Q: Which surface does this antibody Fv cover on its target, a STAS/SEC14 domain-containing protein from Myxococcota?

Target: MALRARFQGHLDAAEGARAADAFAERLAEATPPVAVIFDVREMSGYDSGARKAWQERLWPLRKRIASIRLRGGTPIVRMGGTTLGMLLGIRVHTE

Starting design: VH: EVQLQQSGPELVKPGASVKISCKASGYDFDNTKINWVKQSHGKNLEWIGLIRTSNGSTRYNQKFKGKATLTVDKSSRTAYMELLSLTSEDSAVYYCARSGIDVNFFKVWGAGTTVTVSS VL: DIQMTQTTSSLSASLGDRVTISCRASQDIRRMVHWYQQKPDGTVNLLIFYTRTKKSGVPSRFSGSGSGTDYSLTISNLEQEDIATYFCQQSYGGVLTFGGGTKLEIK

Predicted starting complex, target first:
Amino acid sequence: MALRARFQGHLDAAEGARAADAFAERLAEATPPVAVIFDVREMSGYDSGARKAWQERLWPLRKRIASIRLRGGTPIVRMGGTTLGMLLGIRVHTE
Amino acid sequence: EVQLQQSGPELVKPGASVKISCKASGYDFDNTKINWVKQSHGKNLEWIGLIRTSNGSTRYNQKFKGKATLTVDKSSRTAYMELLSLTSEDSAVYYCARSGIDVNFFKVWGAGTTVTVSS
Amino acid sequence: DIQMTQTTSSLSASLGDRVTISCRASQDIRRMVHWYQQKPDGTVNLLIFYTRTKKSGVPSRFSGSGSGTDYSLTISNLEQEDIATYFCQQSYGGVLTFGGGTKLEIK
């Protein structure tokens, strides 16, 4: 099963937390294993609080995730996504 | 909207049994767990057990083994709980509640079924 | 079994107040705590799962926090519709258990 999230512009801590809440609810309802796809082609950056919020929300659900794919992204955004995957123990693929 | 519709209130005598139903609507019944929760005296909540809707497998709180039997009918999208050998201590409101596969929090709750055991 | 303790059984507050409802586990539950609201008519709604994650449609004034054995639900800017009993529930143990509930009333 695939779950997708698309990001545009800068993701601040508050919006990051709201987006992470919504995504975690979808992940909890999904049938594992889940392929996660982050479309970051139009993402310019993120606050460290946003990355932390996503890590906190996905951690209890991490075993449902088979893989994370990042579509696009600047070097900073890709580093953020790779760091998130590393902290969750999930392989991240960039494309 | 996704809902769980429970059968109506039951007034029963000690020693009898009762079967409570919980019908699912508005979502994929085959990939969930139906949990049952007892609420005593309008306050205390106790988890009774769960049943997987896909294959009918169950897990029980040890306290309720021998008291409760959980079943499911996939064709009618209905879960059942039968309570056996009723005593006054079984008088309570009984909820069914849905959880996803491999998660144990309850996103959708039925309205509850009141069971009153009296002589 | 893991015991969940809500020491405050009843709590009164004014509209607009910030209230915090506490829940303590008998052992570390690794943040596997969930919060429910039971309205006076008996309707039960999930508010928060895994300590901090808000279910969709839950107002932003609800938040959760905690770790280890100590957890809390905070309601900021209290509204009339928040009159309810609030329960914590753990899912770390093999037997799912609930706190005794905290009844919230508006002065």
């Amino acid at each position: 099963m695939a779950l997708r999230a698309r990001f545009q512009g800068h993701l601040d801590a508050a919006e990051g937390a709201r987006a992470a809440d919504a995504f975690a609810e979808r992940l909890a309802e999904a049938t594992p294993p889940v392929a996660v796809i982050f479309d970051v082609r139009e993402m310019s950056g993120y606050d460290s609080g946003a990355r932390k919020a996503w890590q906190e929300r996905l951690w209890p659900l991490r075993k449902r995730i088979a893989s994370i794919r990042l579509r696009g992204g600047t070097p900073i955004v890709r580093m953020g996504g790779t760091t998130l995957g590393m902290l969750l123990g999930i392989r991240v693929h960039t494309e | 909207e996704v809902q769980l519709q429970q059968s109506g209130p039951e007034l029963v005598k000690p020693g009898a049994s009762v079967k409570i139903s919980c019908k699912a609507s508005g979502y994929d019944f085959d990939n969930t767990k139906i949990n049952w929760v007892k609420q005593s005296h309008g306050k205390n909540l106790e988890w009774i057990g769960l049943i997987r809707t896909s294959n009918g497998s169950t897990r029980y709180n040890q306290k309720f083994k021998g008291k409760a039997t959980l079943t499911v009918d996939k064709s009618s999208r209905t879960a059942y709980m039968e309570l056996l050998s009723l005593t006054s201590e079984d008088s309570a409101v009984y909820y069914c509640a849905r959880s996803g596969i491999d998660v144990n929090f309850f996103k959708v709750w039925g309205a509850g079924t009141t069971v009153t055991v009296s002589s | 079994d893991i015991q969940m303790t809500q020491t405050t059984s009843s709590l009164s507050a004014s509209l607009g107040d910030r209230v915090t409802i506490s829940c303590r586990a008998s052992q570390d539950i690794r943040r596997m705590v969930h919060w429910y609201q039971q309205k006076p008519d008996g309707t039960v709604n999930l508010l928060i799962f895994y300590t901090r994650t808000k279910k969709s449609g839950v107002p932003s004034r609800f938040s959760g926090s905690g770790s280890g054995t100590d957890y809390s639900l905070t309601i900021s800017n209290l509204e009339q519709e928040d009159i309810a009993t609030y329960f914590c529930q753990q899912s770390y143990g093999g037997v799912l258990t609930f706190g005794g509930g905290t009844k919230l009333e508006i002065k």

A: It covers two helical stretches, one with acidic Asp21, Glu25 and Glu29 around Ala24 and Ala28, the other with Glu56, Arg57, Pro60, Leu61 and Arg64. Target residues have no prefix, while H: and L: mark the binder's heavy and light chains, each numbered sequentially. All structures and outcomes here come from computation, not laboratory measurement.

Q: The starting design is the incumbent, the best so far. How do L:T53E and L:K55S compare?

A: That variant scores far below it, with no reliable placement on the target. In CDR-L2, L:Thr53 rests against Asp21 and Arg57, and L:Lys55 grazes Glu25. Adding an acid and removing a base near these carboxylates may cause repulsion.

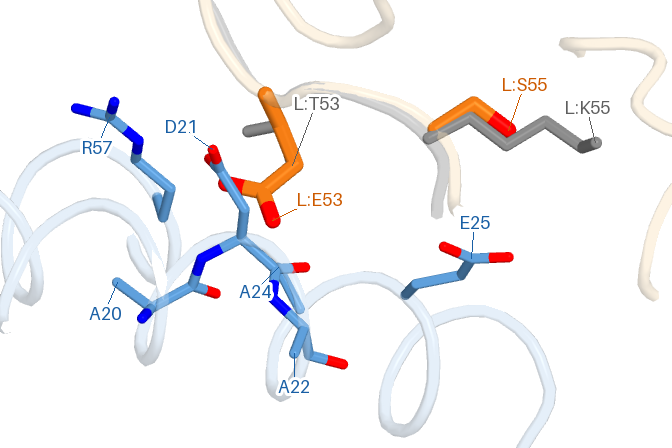
L:T53E and L:K55S on the earlier pose near Asp21, Glu25 and Arg57, with old side chains gray, new ones orange and target residues blue. Here and below, any dashes link polar atoms that lie close in one sampled model; the text goes by what most predictions agree on, which may be fewer bonds.

Q: What about H:I101V, H:D102Y, H:K107G and L:T53A?

A: They underperform badly in silico, leaving the pose uncertain. Glycine cannot keep H:Lys107's salt bridge to Glu25, and alanine offers Asp21 and Arg57 less surface. The other swaps alter CDR-H3 beside Arg64, so no single cause stands out.

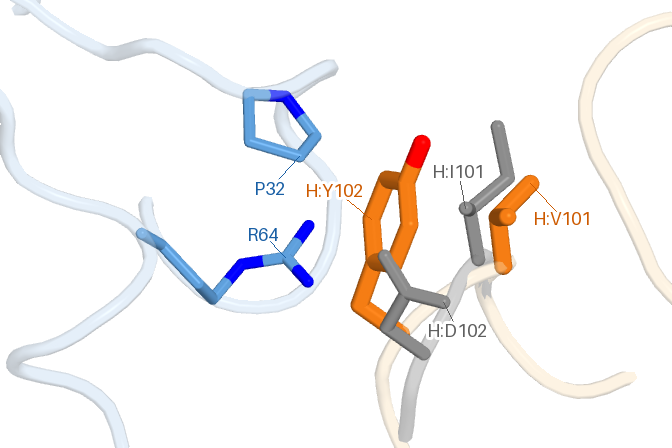
H:D102Y and H:I101V on the earlier pose beside Pro32 and Arg64.

Q: And H:V103W, H:K107R and L:Y50W?

A: Binding is predicted to be far worse, and no dependable complex emerges. L:Tyr50 lies against Pro60 and Leu61, while H:Val103 skims Ala28, Leu61 and Arg64. Two tryptophans might crowd this area, whereas arginine at least preserves the charge facing Glu25.

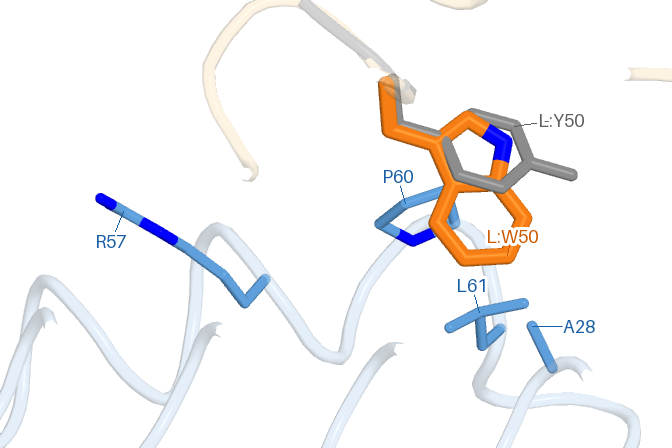
L:Y50W on the earlier pose near Arg57, Pro60 and Leu61.

Q: What happens with H:K107F, L:R30K, L:K54L and L:V95S?

A: This variant outperforms the start in silico and becomes the incumbent. H:Phe107 gives up the Glu25 salt bridge to lie against Ala28 and Glu29, and L:Lys55 now pairs with Glu25. That exchange plausibly helps, although H:Phe105 leaves Ala28 and H:Ile101 loses its backbone hydrogen bond to Arg64. L:Leu54 keeps a backbone bond to Asp21, and the other two positions make no lasting contact.

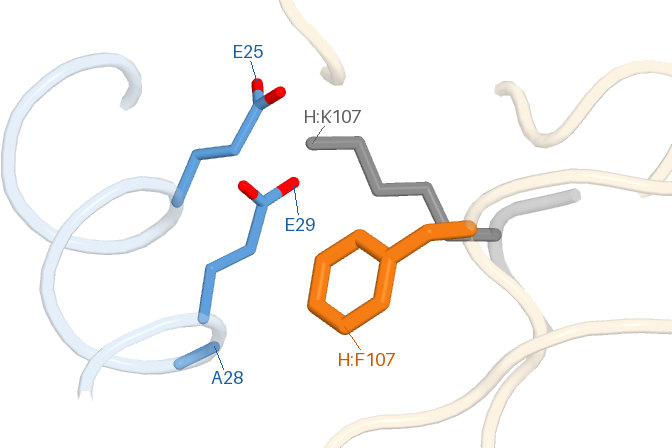
H:K107F beside Glu25, Ala28 and Glu29.

Q: How do H:N31L, L:F49Y and L:L54F fare?

A: The variant is much less likely to bind, by the model, which cannot place it reliably. The framework residue L:Phe49 sits on Ala24 and Glu25, where an added hydroxyl may not fit. The swaps near Thr31 and Asp21 could also contribute.

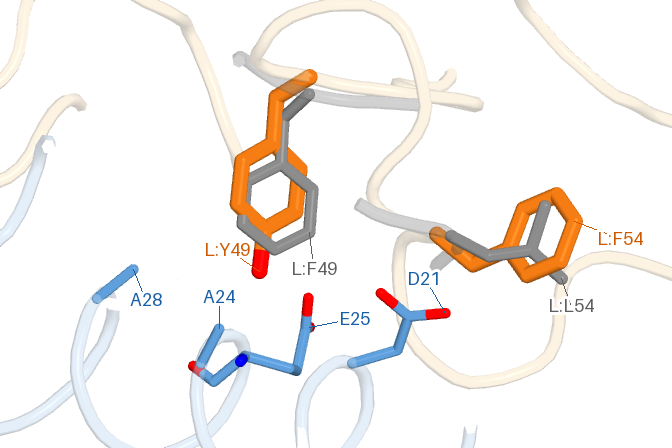
L:F49Y and L:L54F with Asp21, Ala24 and Glu25.

Q: What of H:D30T, H:G100A and L:Y92F?

A: They score above the incumbent, and all are carried forward. H:Gly100 only brushes Ala28, whereas alanine also reaches lightly toward Glu29 and Arg64. Its methyl may fill space or steady CDR-H3. The other positions have no persistent contact, but alanine's share is not isolated.

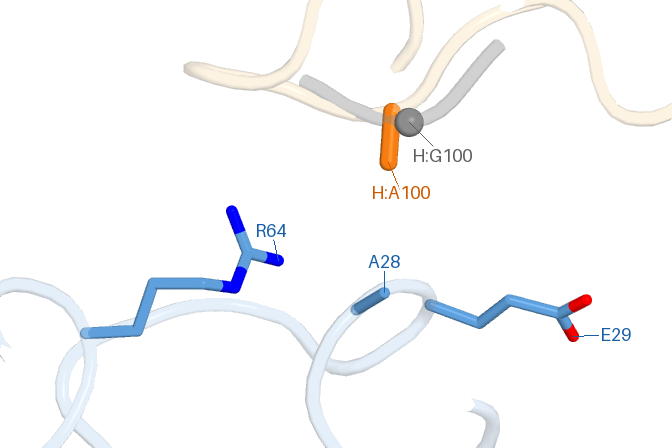
H:G100A near Ala28, Glu29 and Arg64.

Q: Suppose the swaps are H:D102I, H:V103L, H:F107Y and L:F49H?

A: Predicted binding is much worse, with no settled pose. Both phenylalanines on the helix bearing Ala24 and Ala28 become more polar, which may weaken their packing. The other swaps change light contacts around Arg64, with unknown effect.

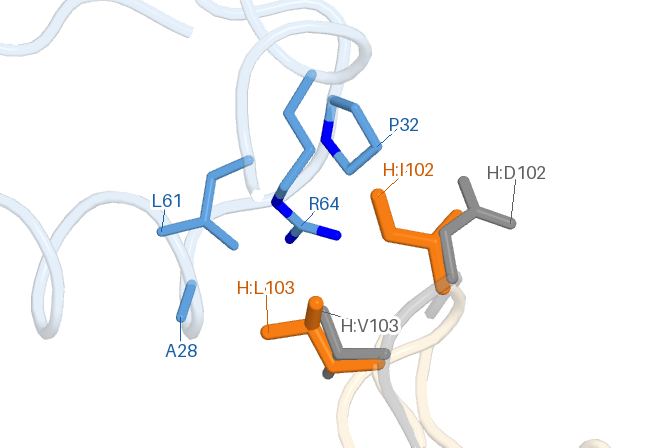
H:D102I and H:V103L on the earlier pose near Pro32, Leu61 and Arg64.

Q: And H:F107Y with L:Y50F, L:L54R and L:K55N?

A: This set scores far below the incumbent, and its new contacts are uncertain. Neutral asparagine cannot replace L:Lys55's salt bridge to Glu25, one likely cost. The ring on Ala28 also gains a hydroxyl, the ring on Pro60 loses one, and a charge arrives near Asp21.

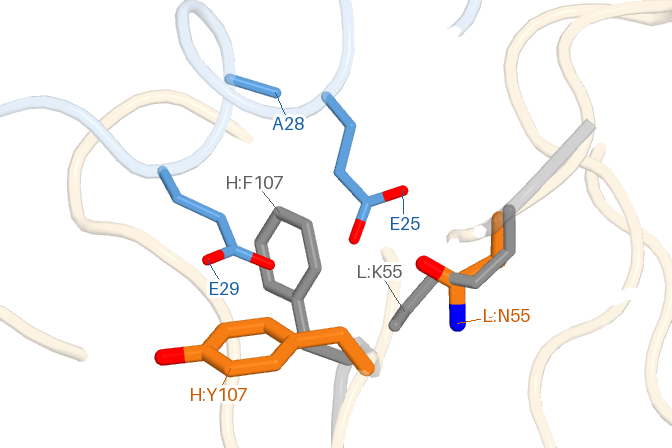
H:F107Y and L:K55N on the earlier pose beside Glu25, Ala28 and Glu29.

Q: What do H:N31K, H:I101T, H:F107W and L:F49Q do?

A: They underperform heavily in silico, giving no trustworthy pose. Glutamine removes the ring covering Ala24, and tryptophan may fit poorly against Ala28 and Glu29. H:Ile101 bonds to Arg64 again in the incumbent, but a backbone bond says little about threonine's effect.

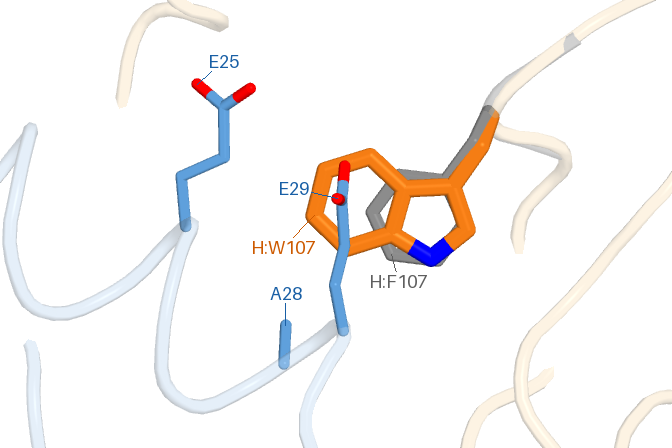
H:F107W on the earlier pose with Glu25, Ala28 and Glu29.

Q: How about H:A100G, H:I101L and L:S56T?

A: The variant is predicted to bind worse. H:Leu101 retains the backbone bond to Arg64, and L:Thr56 hydrogen-bonds to Glu25 just as serine does. Glycine loses the light touches on Glu29 and Arg64, which fits a useful role for alanine without proving it.

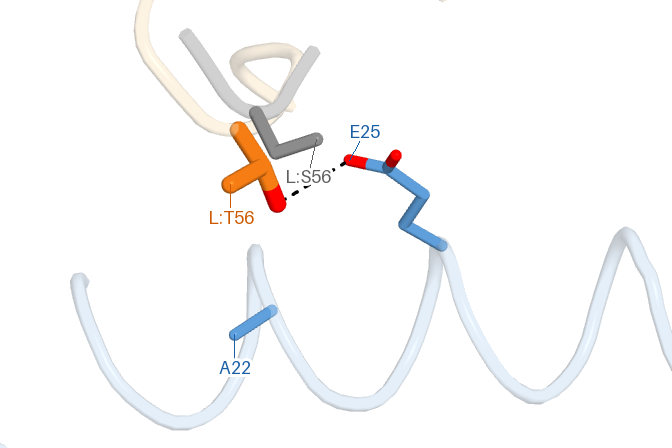
L:S56T beside Ala22 and Glu25.

Q: Where do H:I101R, H:D102Y, L:R31D and L:T53S land?

A: They score far below the incumbent, and the complex is unresolved. Arginine puts a positive charge near Arg64, and serine removes a methyl from the residue meeting Asp21 and Arg57. Either could hurt. L:Arg31 has no stable contact here to explain its part.

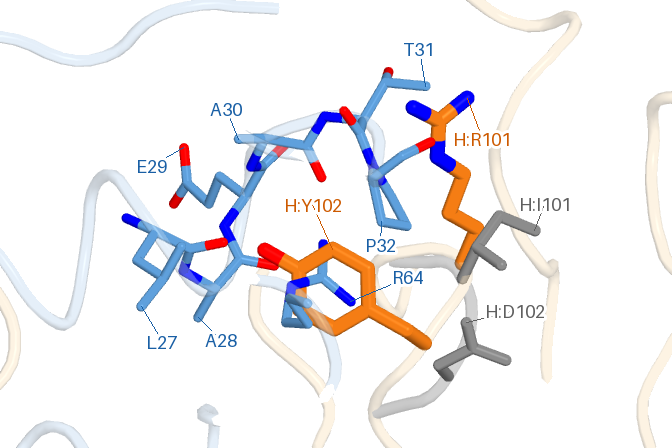
H:D102Y and H:I101R on the earlier pose near Glu29, Pro32 and Arg64.

Q: What follows from H:F107V, L:R52Y and L:K55H?

A: By the model, binding becomes less likely. Valine hardly reaches Glu29 and leaves Ala28. L:Tyr52 lies against Glu56 and Arg57 without arginine's salt bridge to Glu56, and L:His55 hydrogen-bonds to Glu25 in place of a charge pair. L:Phe49 also loses its packing on Ala24, and L:Ser56 a hydrogen bond to Glu25, suggesting a generally looser fit.

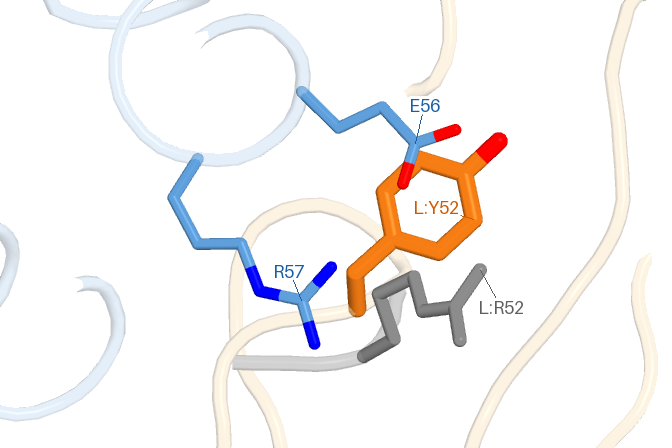
L:R52Y with Glu56 and Arg57.

Q: And the pair H:D102Y and L:Y50G?

A: It underperforms by a wide margin in silico. H:Tyr102 gains packing on Pro32 and a backbone bond to Arg64, and L:Arg52 settles against Glu56. However, glycine removes the ring covering Pro60 and Leu61, and L:Lys55 loses its salt bridge. Those losses seem to outweigh the gains.

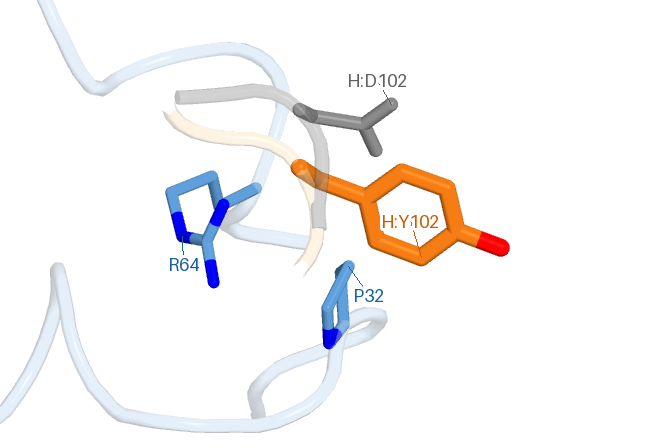
H:D102Y beside Pro32 and Arg64.

Q: How does the model treat H:V103T, H:F107P and L:Y50A?

A: It predicts far worse binding and finds no convincing pose. Rings disappear from both the Ala28 and Pro60 patches. Proline may also distort CDR-H3, while threonine brings a hydroxyl near the nonpolar Leu61.

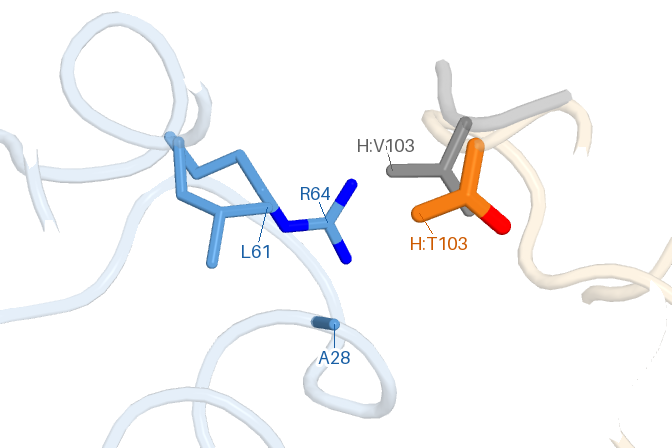
H:V103T on the earlier pose near Ala28, Leu61 and Arg64.

Q: What about H:N31L, L:F49V and L:K55R?

A: The variant scores far below the incumbent, with its placement in doubt. Valine probably covers Ala24 and Glu25 less well than phenylalanine. Arginine keeps the charge facing Glu25 but changes its geometry, and H:Asn31 has only a glancing contact with Thr31 to lose.

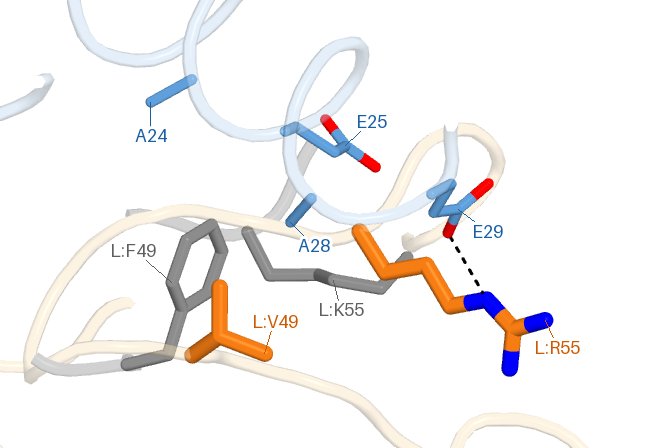
L:F49V and L:K55R with Ala24, Glu25, Ala28 and Glu29.

Q: And H:K33E with L:T53I?

A: This pair outperforms the incumbent in silico and is kept. L:Ile53 retains threonine's contacts with Asp21 and Arg57 and adds Ala24, whose methyl suits a nonpolar neighbor. Elsewhere, L:Arg31 gains a salt bridge to Glu56, L:Arg52 presses against that same residue, and H:Ala100 closes onto Glu29. H:Glu33, like the lysine before it, makes no steady contact, so isoleucine is the likelier contributor, though neither is tested alone.

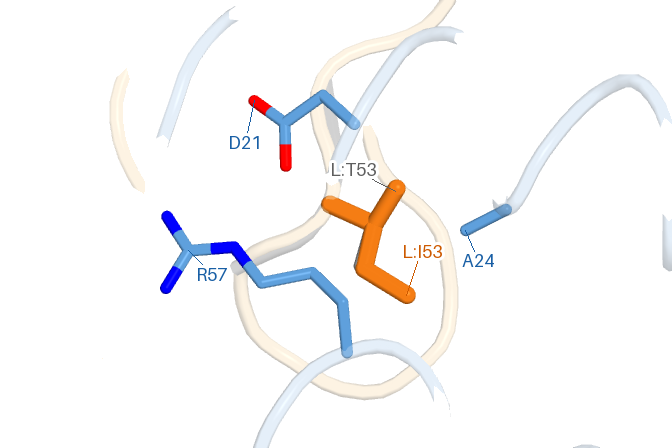
L:T53I among Asp21, Ala24 and Arg57.

Q: Which design is best overall?

A: The one combining H:D30T, H:K33E, H:G100A, H:K107F, L:R30K, L:T53I, L:K54L, L:Y92F and L:V95S. It is predicted to bind far better than the start, with a confidently modelled interface.

Final design: VH: EVQLQQSGPELVKPGASVKISCKASGYDFTNTEINWVKQSHGKNLEWIGLIRTSNGSTRYNQKFKGKATLTVDKSSRTAYMELLSLTSEDSAVYYCARSAIDVNFFFVWGAGTTVTVSS VL: DIQMTQTTSSLSASLGDRVTISCRASQDIKRMVHWYQQKPDGTVNLLIFYTRILKSGVPSRFSGSGSGTDYSLTISNLEQEDIATYFCQQSFGGSLTFGGGTKLEIK

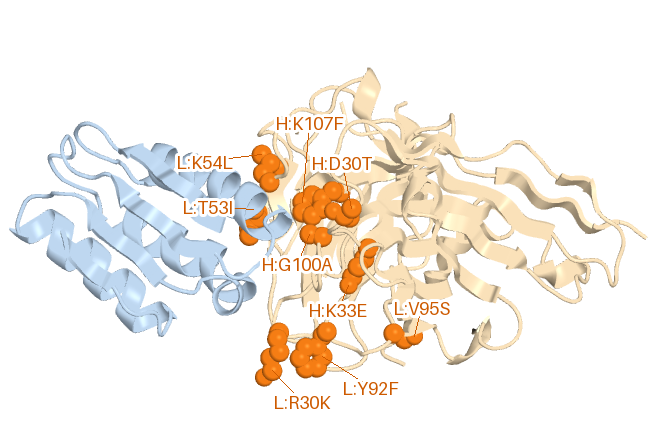
The whole final complex, with the target pale blue, the binder pale orange and side chains that differ from the start as orange spheres.

Q: What does this target want from a binder?

A: The predictions favor nonpolar cover for the helix bearing Ala24 and Ala28, supplied by L:Phe49, L:Ile53 and H:Phe107, with small H:Ala100 against Glu29. On the other stretch, they favor the L:Tyr50 ring over Pro60 and Leu61 and a backbone bond between H:Ile101 and Arg64.

Around that packing, they favor positive partners for the glutamates: H:Arg98 for Glu29, L:Lys55 for Glu25, and L:Arg31 and L:Arg52 for Glu56. L:Ser56 adds hydrogen bonding to Glu25.

Because the swaps come in groups, individual preferences remain inferences. Still, every variant replacing L:Phe49, L:Tyr50, L:Lys55 or H:Phe107 scores below its incumbent, even with similar side chains, as does every variant altering H:Ile101 through H:Val103. The predictions therefore argue against resizing those rings, changing their polarity, rebuilding that part of CDR-H3, or leaving those glutamates without a positive partner.